Engineer: The target is a tyrosine specific protein phosphatases domain-containing protein from Bacillaceae: MSVTEMIRGRLYINGKLSAEDWAFVEKHIAAIVNLRTKPDVPPFNFSHRFMIWTPVTIQKEPDIRWVDTLMAQVNHLFDGGYPILIHDTIGVQRLGFVIAAFYMYRFRLSSKDALASVRQKKGDLEPTPNYLKLLDDYQLHLGIRDQRLRARKDFHFPINIV

The starting design is an 80-residue minibinder: MRKLSDEELDEFLKRYKGLDVEEVIITEDGIKLRLARMKGIKEIELDINIDDPSKEVLRKLRKAFPDAIIFLFFEDFLRR

Computed backbone of the complex, before any changes:
């Protein structure tokens, strides 16, 4: 099974979903976040579930408003107790950005600490330079200060990191 | 476009309870109910904004439409 468990029983990520991945979805997932330009076509009855379909393309590049809205919606589903799968096609760039943004929102991590944390689970996550810039901008939007600066003033690193 | 109050949501759900709803489609432009194949009625479209449904709203929607796929969109899903 190629699905990566980010938060036990709650949050999963992947690239393109294989038949085996869809079997996992049928059994364990209540909500899909699809970042691809192609809609999902589940090979089973997808009733009683949630779907977010918000493709990222050259023509519709994400901005802070998009990120903030997506994170709020995903976290509402998370807080509702719905197991979530976030996926794109390759499972590297967009996925790396979105899952890092989730960790920033949820755990109040800096962009760099969030990315380091998610890469411990899926080492090939690698947002493009423009996504890295957007993660830095999102950190400012969330009001999260640089952990390194806080550490020099004897602050503890404040959060459970998966 | 205005945010849906709790009373308006409850009235909306009460009005449509019992319909065989296959899909609930929530966009920035409103909410759309797609019914199981019924001759003469395919979609009900409402000009109400719940574009960031809270955990409680999601629970109420799931309770009212237990079998529906609930779509939460940022894009014009119907054009893709």
């Amino acid at each position: 099974m190629s699905v990566t468990e980010m938060i036990r029983g709650r949050l999963y990520i992947n690239g393109k979903l294989s038949a085996e991945d869809w079997a996992f979805v049928e059994k364990h997932i209540a909500a899909i976040v699809n970042l691809r330009t192609k809609p999902d076509v589940p090979p089973f009855n997808f009733s009683h579930r949630f779907m977010i379909w918000t493709p990222v393309t050259i023509q519709k590049e994400p901005d802070i408003r998009w990120v903030d809205t997506l994170m709020a919606q995903v976290n509402h589903l998370f807080d509702g107790g719905y197991p979530i799968l976030i996926h794109d096609t390759i499972g590297v760039q967009r996925l790396g950005f979105v899952i890092a943004a989730f960790y920033m929102y949820r755990f109040r991590l800096s962009s760099k600490d969030a990315l380091a944390s998610v890469r411990q689970k899926k080492g090939d996550l690698e947002p493009t330079p423009n996504y890295l810039k957007l993660l830095d901008d999102y950190q400012l939007h969330l009001g999260i200060r640089d952990q390194r600066l806080r550490a020099r003033k004897d602050f503890h690193f404040p959060i459970n990191i998966v | 476009m205005r945010k849906l109050s709790d009373e308006e949501l409850d009235e909306f759900l009460k009005r449509y309870k019992g319909l065989d709803v296959e899909e609930v489609i929530i966009t920035e432009d409103g909410i759309k109910l797609r019914l199981a194949r019924m001759k003469g009625i395919k979609e009900i479209e409402l000009d109400i904004n719940i574009d960031d449904p809270s955990k409680e709203v999601l629970r109420k929607l799931r309770k009212a439409f237990p079998d529906a796929i609930i779509f939460l969109f940022f894009e014009d899903f119907l054009r893709r």

Where do they meet?

Analyst: The binder's third strand pairs with the target's backbone around R49 and M51, while its second helix lies against target F50, H76 and L77. All structures and binding effects here are computed predictions, not measurements.

Engineer: Each variant changes the binder and is compared with the parent sequence, the best so far. What about F74K? That strand phenylalanine touches target T54, T69, L70 and Q73.

Analyst: It is expected to reduce affinity. No reliable binding arrangement emerges, probably because a charged lysine cannot replace a ring on this partly hydrophobic surface.

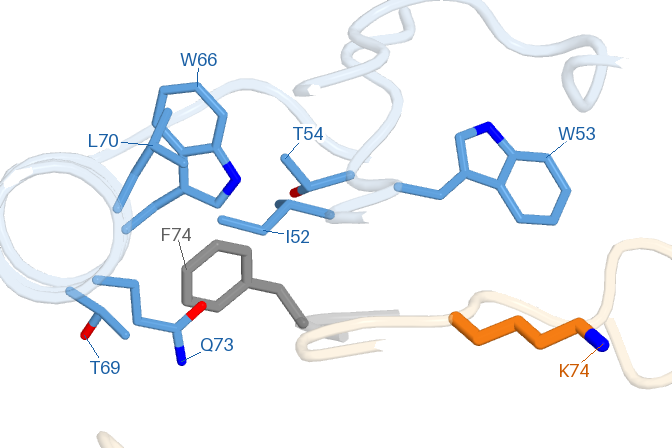
F74K laid onto the earlier pose near target T54, T69, L70 and Q73, with the old side chain gray, the new one orange and target residues blue. These views use one predicted model apiece and draw its polar contacts as dashes; the description keeps to bonds found in a majority of the models.

Engineer: And L58S? This helix leucine rests against target F50, H76 and L77.

Analyst: The modelled interaction gets much weaker, and the binder's placement becomes uncertain. Serine is likely too small and polar to cover that patch.

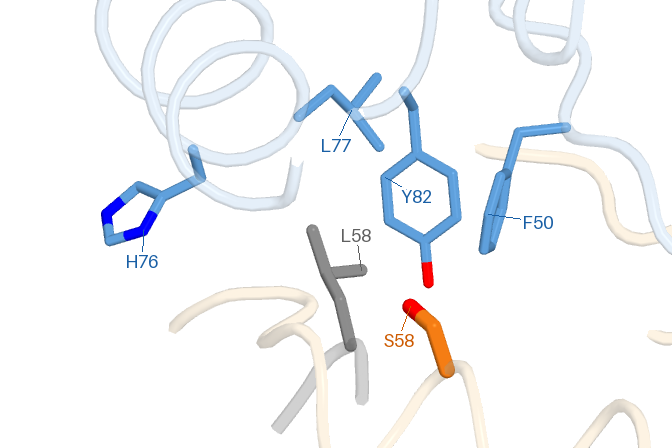
L58S with target F50, H76, L77 and Y82.

Engineer: Loop residue P53 only grazes target H76. What does P53V do?

Analyst: It is predicted to stabilize the complex greatly, and this variant becomes the parent sequence. The binder shifts, and the backbones of its V53 and I50 hydrogen-bond to target Q73. Binder F71 reaches target W53, though binder D52 loses its bond to target H76. Removing proline frees a backbone NH and loosens the loop, which may allow the new fit.

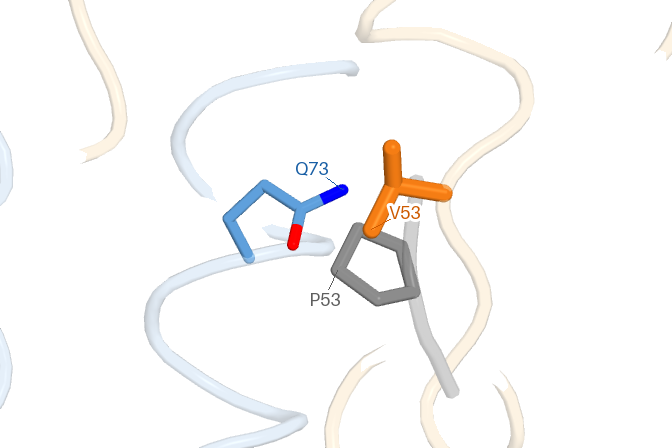
P53V with target Q73.

Engineer: What about D67L, in a loop whose backbone bonds to that of target H48?

Analyst: A large drop in affinity is expected. The binder docks differently, with the leucine against target K60 instead. A large hydrophobic side chain may suit the original loop arrangement poorly.

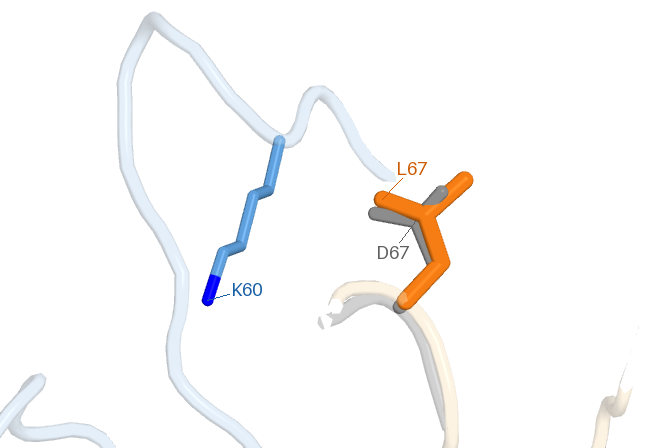
D67L beside target K60, with the old binder laid onto the new pose.

Engineer: K55 sits in the helix, against target H76. How does K55L fare?

Analyst: The modelled interaction gets stronger, so the parent sequence now carries P53V and K55L. Leucine covers target H76, D79 and G80, plausibly fitting that helix face better than a flexible, charged lysine. Binder F74 also gains a backbone bond to target T54, while binder E28 loses a salt bridge to target R65.

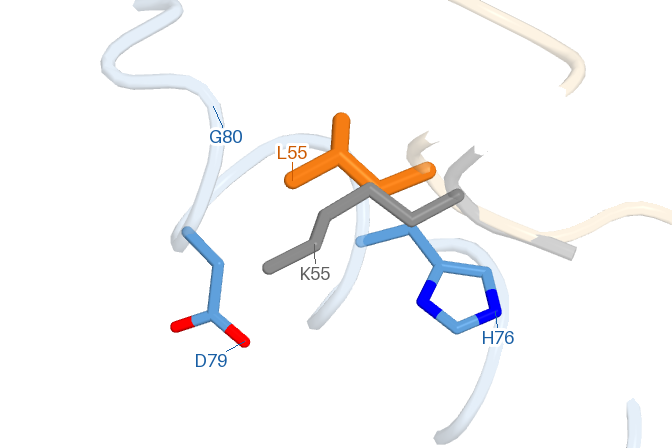
K55L with target H76, D79 and G80.

Engineer: Then L78F, where the loop leucine leans on target D63?

Analyst: Predicted affinity is about the same, and the parent sequence stays. The ring meets the same aspartate, which presumably offers little to a larger hydrophobic group.

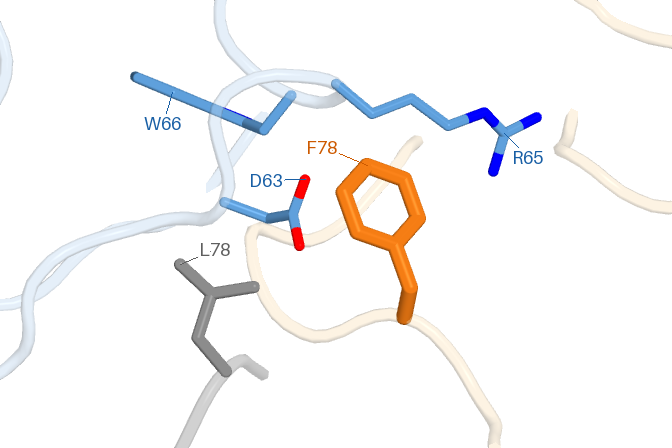
L78F near target D63, R65 and W66, with the old binder laid onto the new pose.

Engineer: The backbone of loop residue P66 hydrogen-bonds to target H48. What happens with P66K?

Analyst: That mutation is predicted to destabilize the complex. Lysine keeps the bond and lies against the histidine, but binder D67 loses its backbone pairing with target H48, and binder R62 its bond to target R49. Proline's rigidity probably holds this loop in place.

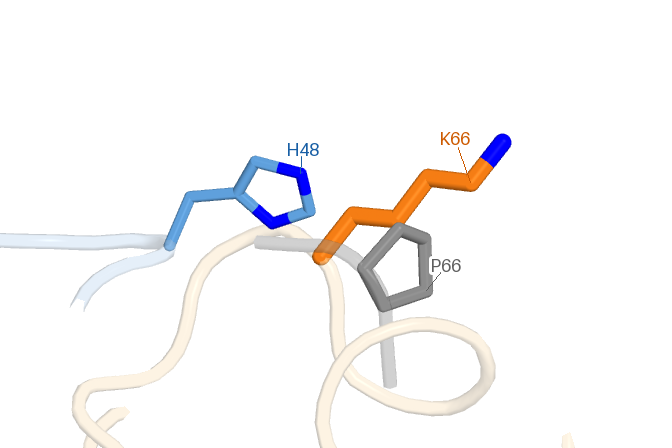
P66K with target H48.

Engineer: And S54N? That loop serine just brushes target H76.

Analyst: The modelled interaction hardly changes. Asparagine makes fuller contact with the histidine, apparently to little benefit.

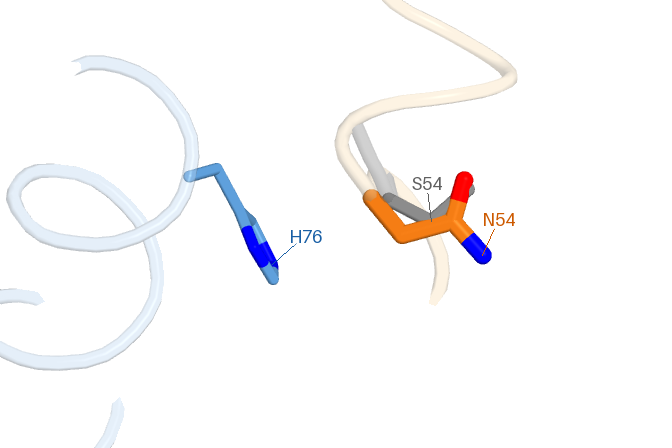
S54N with target H76.

Engineer: What about F74Y? The ring now nestles among target I52, T54, W66, T69 and L70, with backbone bonds to target W53 and T54.

Analyst: Affinity is expected to fall. Tyrosine keeps those bonds but loses contact with target I52 and L70, suggesting that its hydroxyl fits poorly in the hydrophobic part of the pocket.

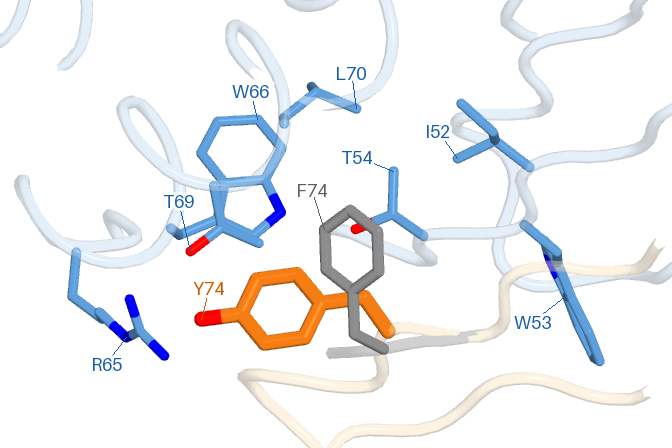
F74Y with target I52, W53, T54, W66, T69 and L70.

Engineer: Loop residue D76 touches target P62 and bonds to the backbone of target D63, close to its negative charge. What does D76E do?

Analyst: It leaves predicted stability about level. Glutamate lies against target K60 and P62, giving up both the bond and the nearby like charge, changes that may offset each other.

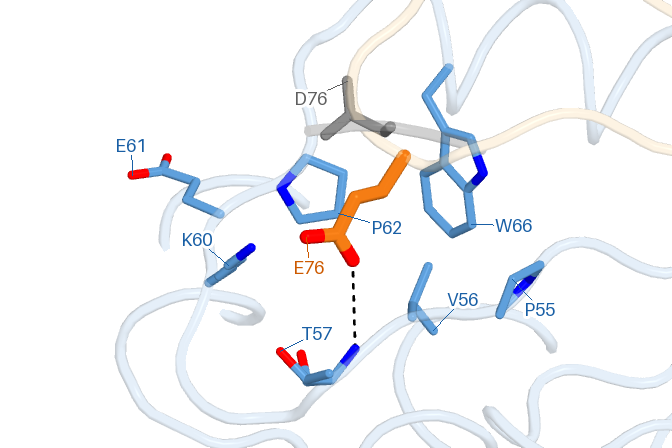
D76E with target K60, E61, P62 and W66.

Engineer: How about L78A, shortening the leucine that touches target D63?

Analyst: No real change in affinity is expected. Alanine scarcely reaches the aspartate, so that contact seems dispensable.

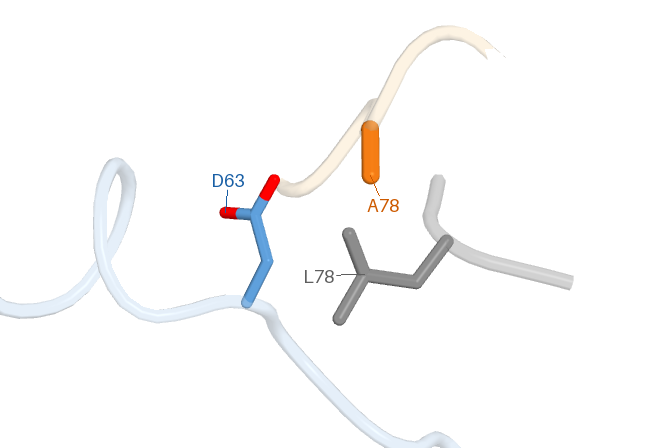
L78A near target D63, with the old binder laid onto the new pose.

Engineer: D67 now holds target H48 through backbone pairing, another hydrogen bond and close contact. What of D67T?

Analyst: The modelled interaction holds steady. Threonine keeps only the backbone pairing. Considered alongside the leucine variant, this suggests that a small polar residue suffices if the backbone stays put.

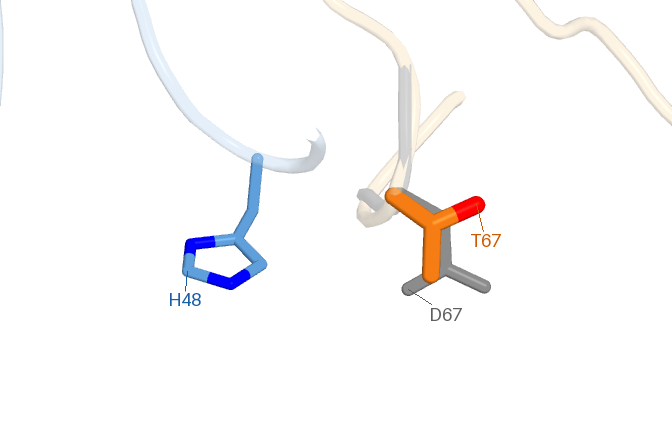
D67T with target H48.

Engineer: And L58I, with the leucine now resting on target F50?

Analyst: The complex is predicted to be less stable. Isoleucine touches target F50 and L77, but binder D51 and V53 lose their bonds to target T69 and H76, respectively. Branching close to the backbone may nudge the helix and the preceding loop out of position.

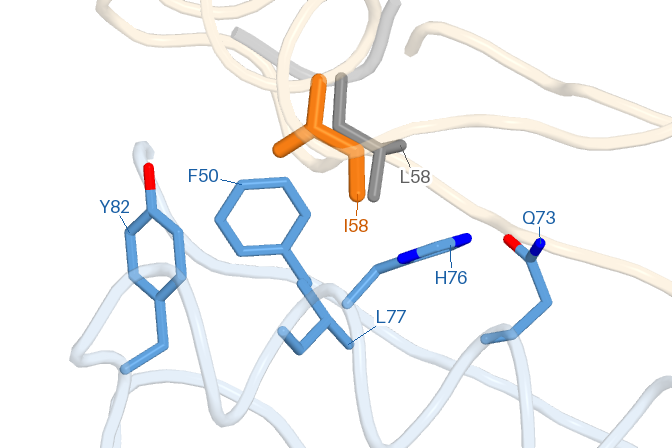
L58I with target F50, Q73, H76 and L77.

Engineer: Loop residue D51 hydrogen-bonds to target T69. What follows from D51Y?

Analyst: Expected affinity stays much the same. Tyrosine lies against the threonine instead, perhaps making up for the lost bond.

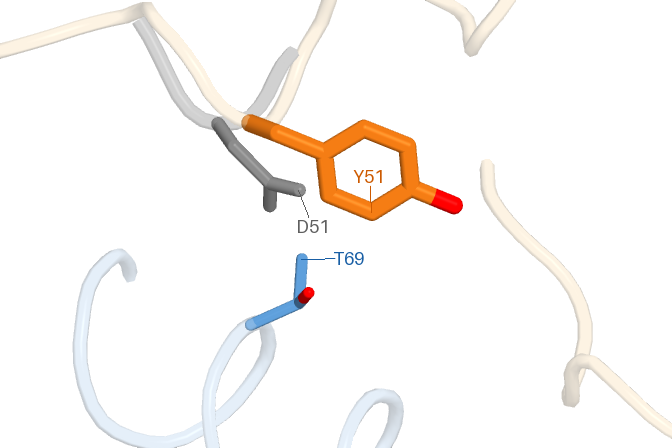
D51Y with target T69.

Engineer: What about D76N, removing the charge beside target P62 and D63?

Analyst: It is neutral for predicted stability. Asparagine bonds to the backbone of target K60 and touches target P62 and W66. Any repulsion from target D63 seems to cost little overall.

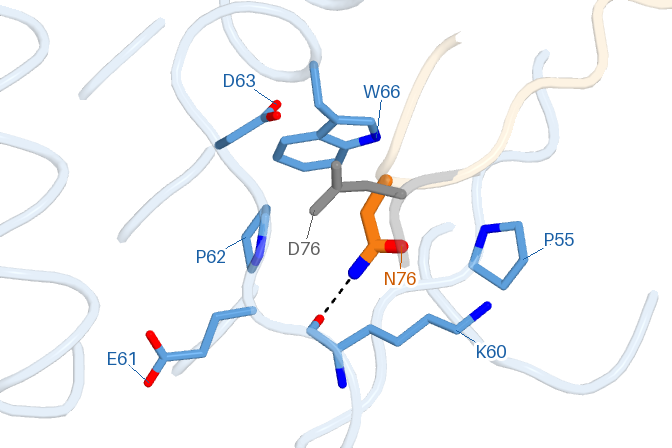
D76N with target K60, P62, D63 and W66.

Engineer: V53 bonds through its backbone to target Q73 and H76. How does V53Y compare?

Analyst: It is expected to reduce affinity sharply. Both bonds survive, but binder F71 loses contact with target W53, binder F74 with target W66, and binder D51 with target T69. The bulky ring may disturb how the binder sits, though the local contacts don't explain so large a loss.

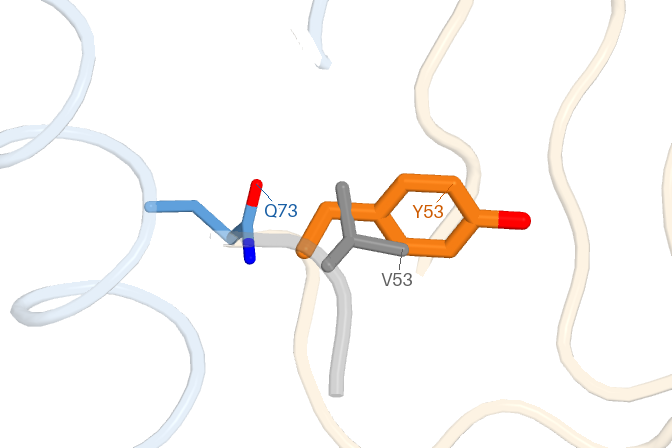
V53Y with target Q73.

Engineer: And D76Y, replacing the aspartate next to target P62 and D63 with a ring?

Analyst: The modelled interaction is essentially unchanged. Tyrosine settles against target W66 instead, so this position appears to accept quite different chemistry.

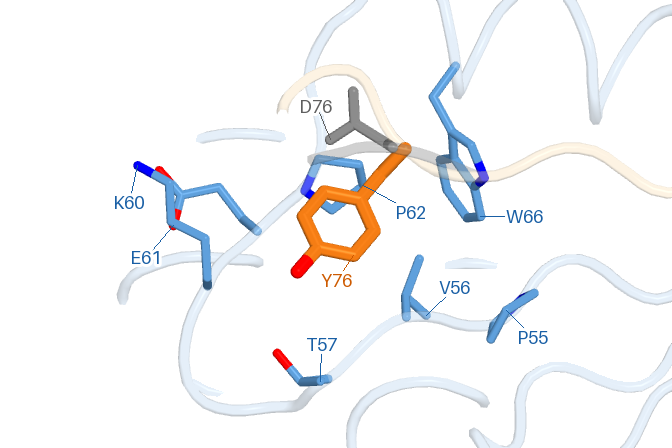
D76Y with target K60, P62 and W66.

Engineer: Loop residue F77 has no lasting contact with the target. What does F77Q do?

Analyst: Predicted affinity barely moves. Glutamine only skims target R65, consistent with a position at the fringe of the interface.

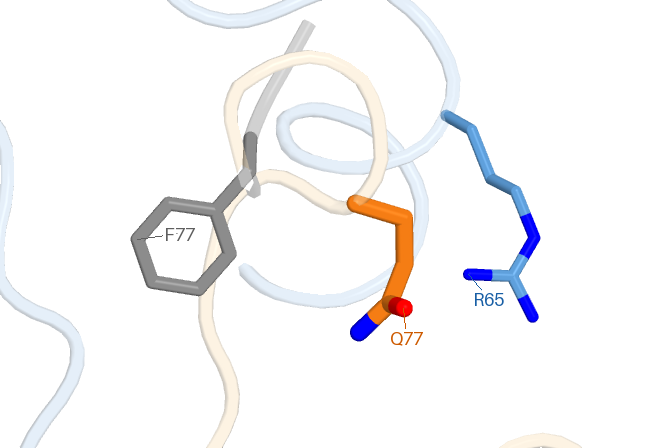
F77Q near target R65, with the old binder laid onto the new pose.

Engineer: Which design comes out best overall?

Analyst: The one carrying P53V and K55L, with a confidently modelled interface and far stronger predicted binding than the start: MRKLSDEELDEFLKRYKGLDVEEVIITEDGIKLRLARMKGIKEIELDINIDDVSLEVLRKLRKAFPDAIIFLFFEDFLRR

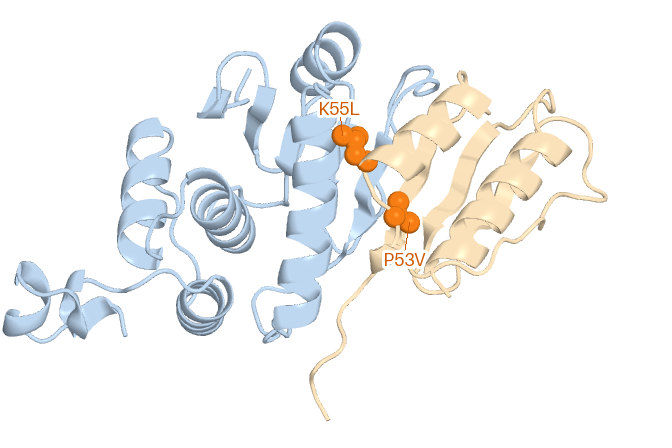
The final complex, with the target pale blue, the binder pale orange and the side chains changed by P53V and K55L as orange spheres.

Engineer: So what does this target want from a binder?

Analyst: The predictions favor a binder strand, I70 through F74, paired with the target's backbone from R49 to W53. Phenylalanine at binder 74 suits the pocket around target I52, W66 and L70 better than lysine or tyrosine. In the binder helix, they favor leucine at 58 against target F50, rather than serine or isoleucine, and leucine over lysine at 55 against target H76, D79 and G80.

In the binder loops, they favor compact valine at 53, with its backbone bonding to target Q73 and H76, and disfavor proline or tyrosine there. Beside target H48, they favor proline over lysine at binder 66 and a small polar residue, not leucine, at 67. Binder positions 51, 54 and 76 to 78 tolerate the mutations tried without predicted gain, so extra contacts there appear to matter less than preserving the fit of the strand, helix and supporting loops.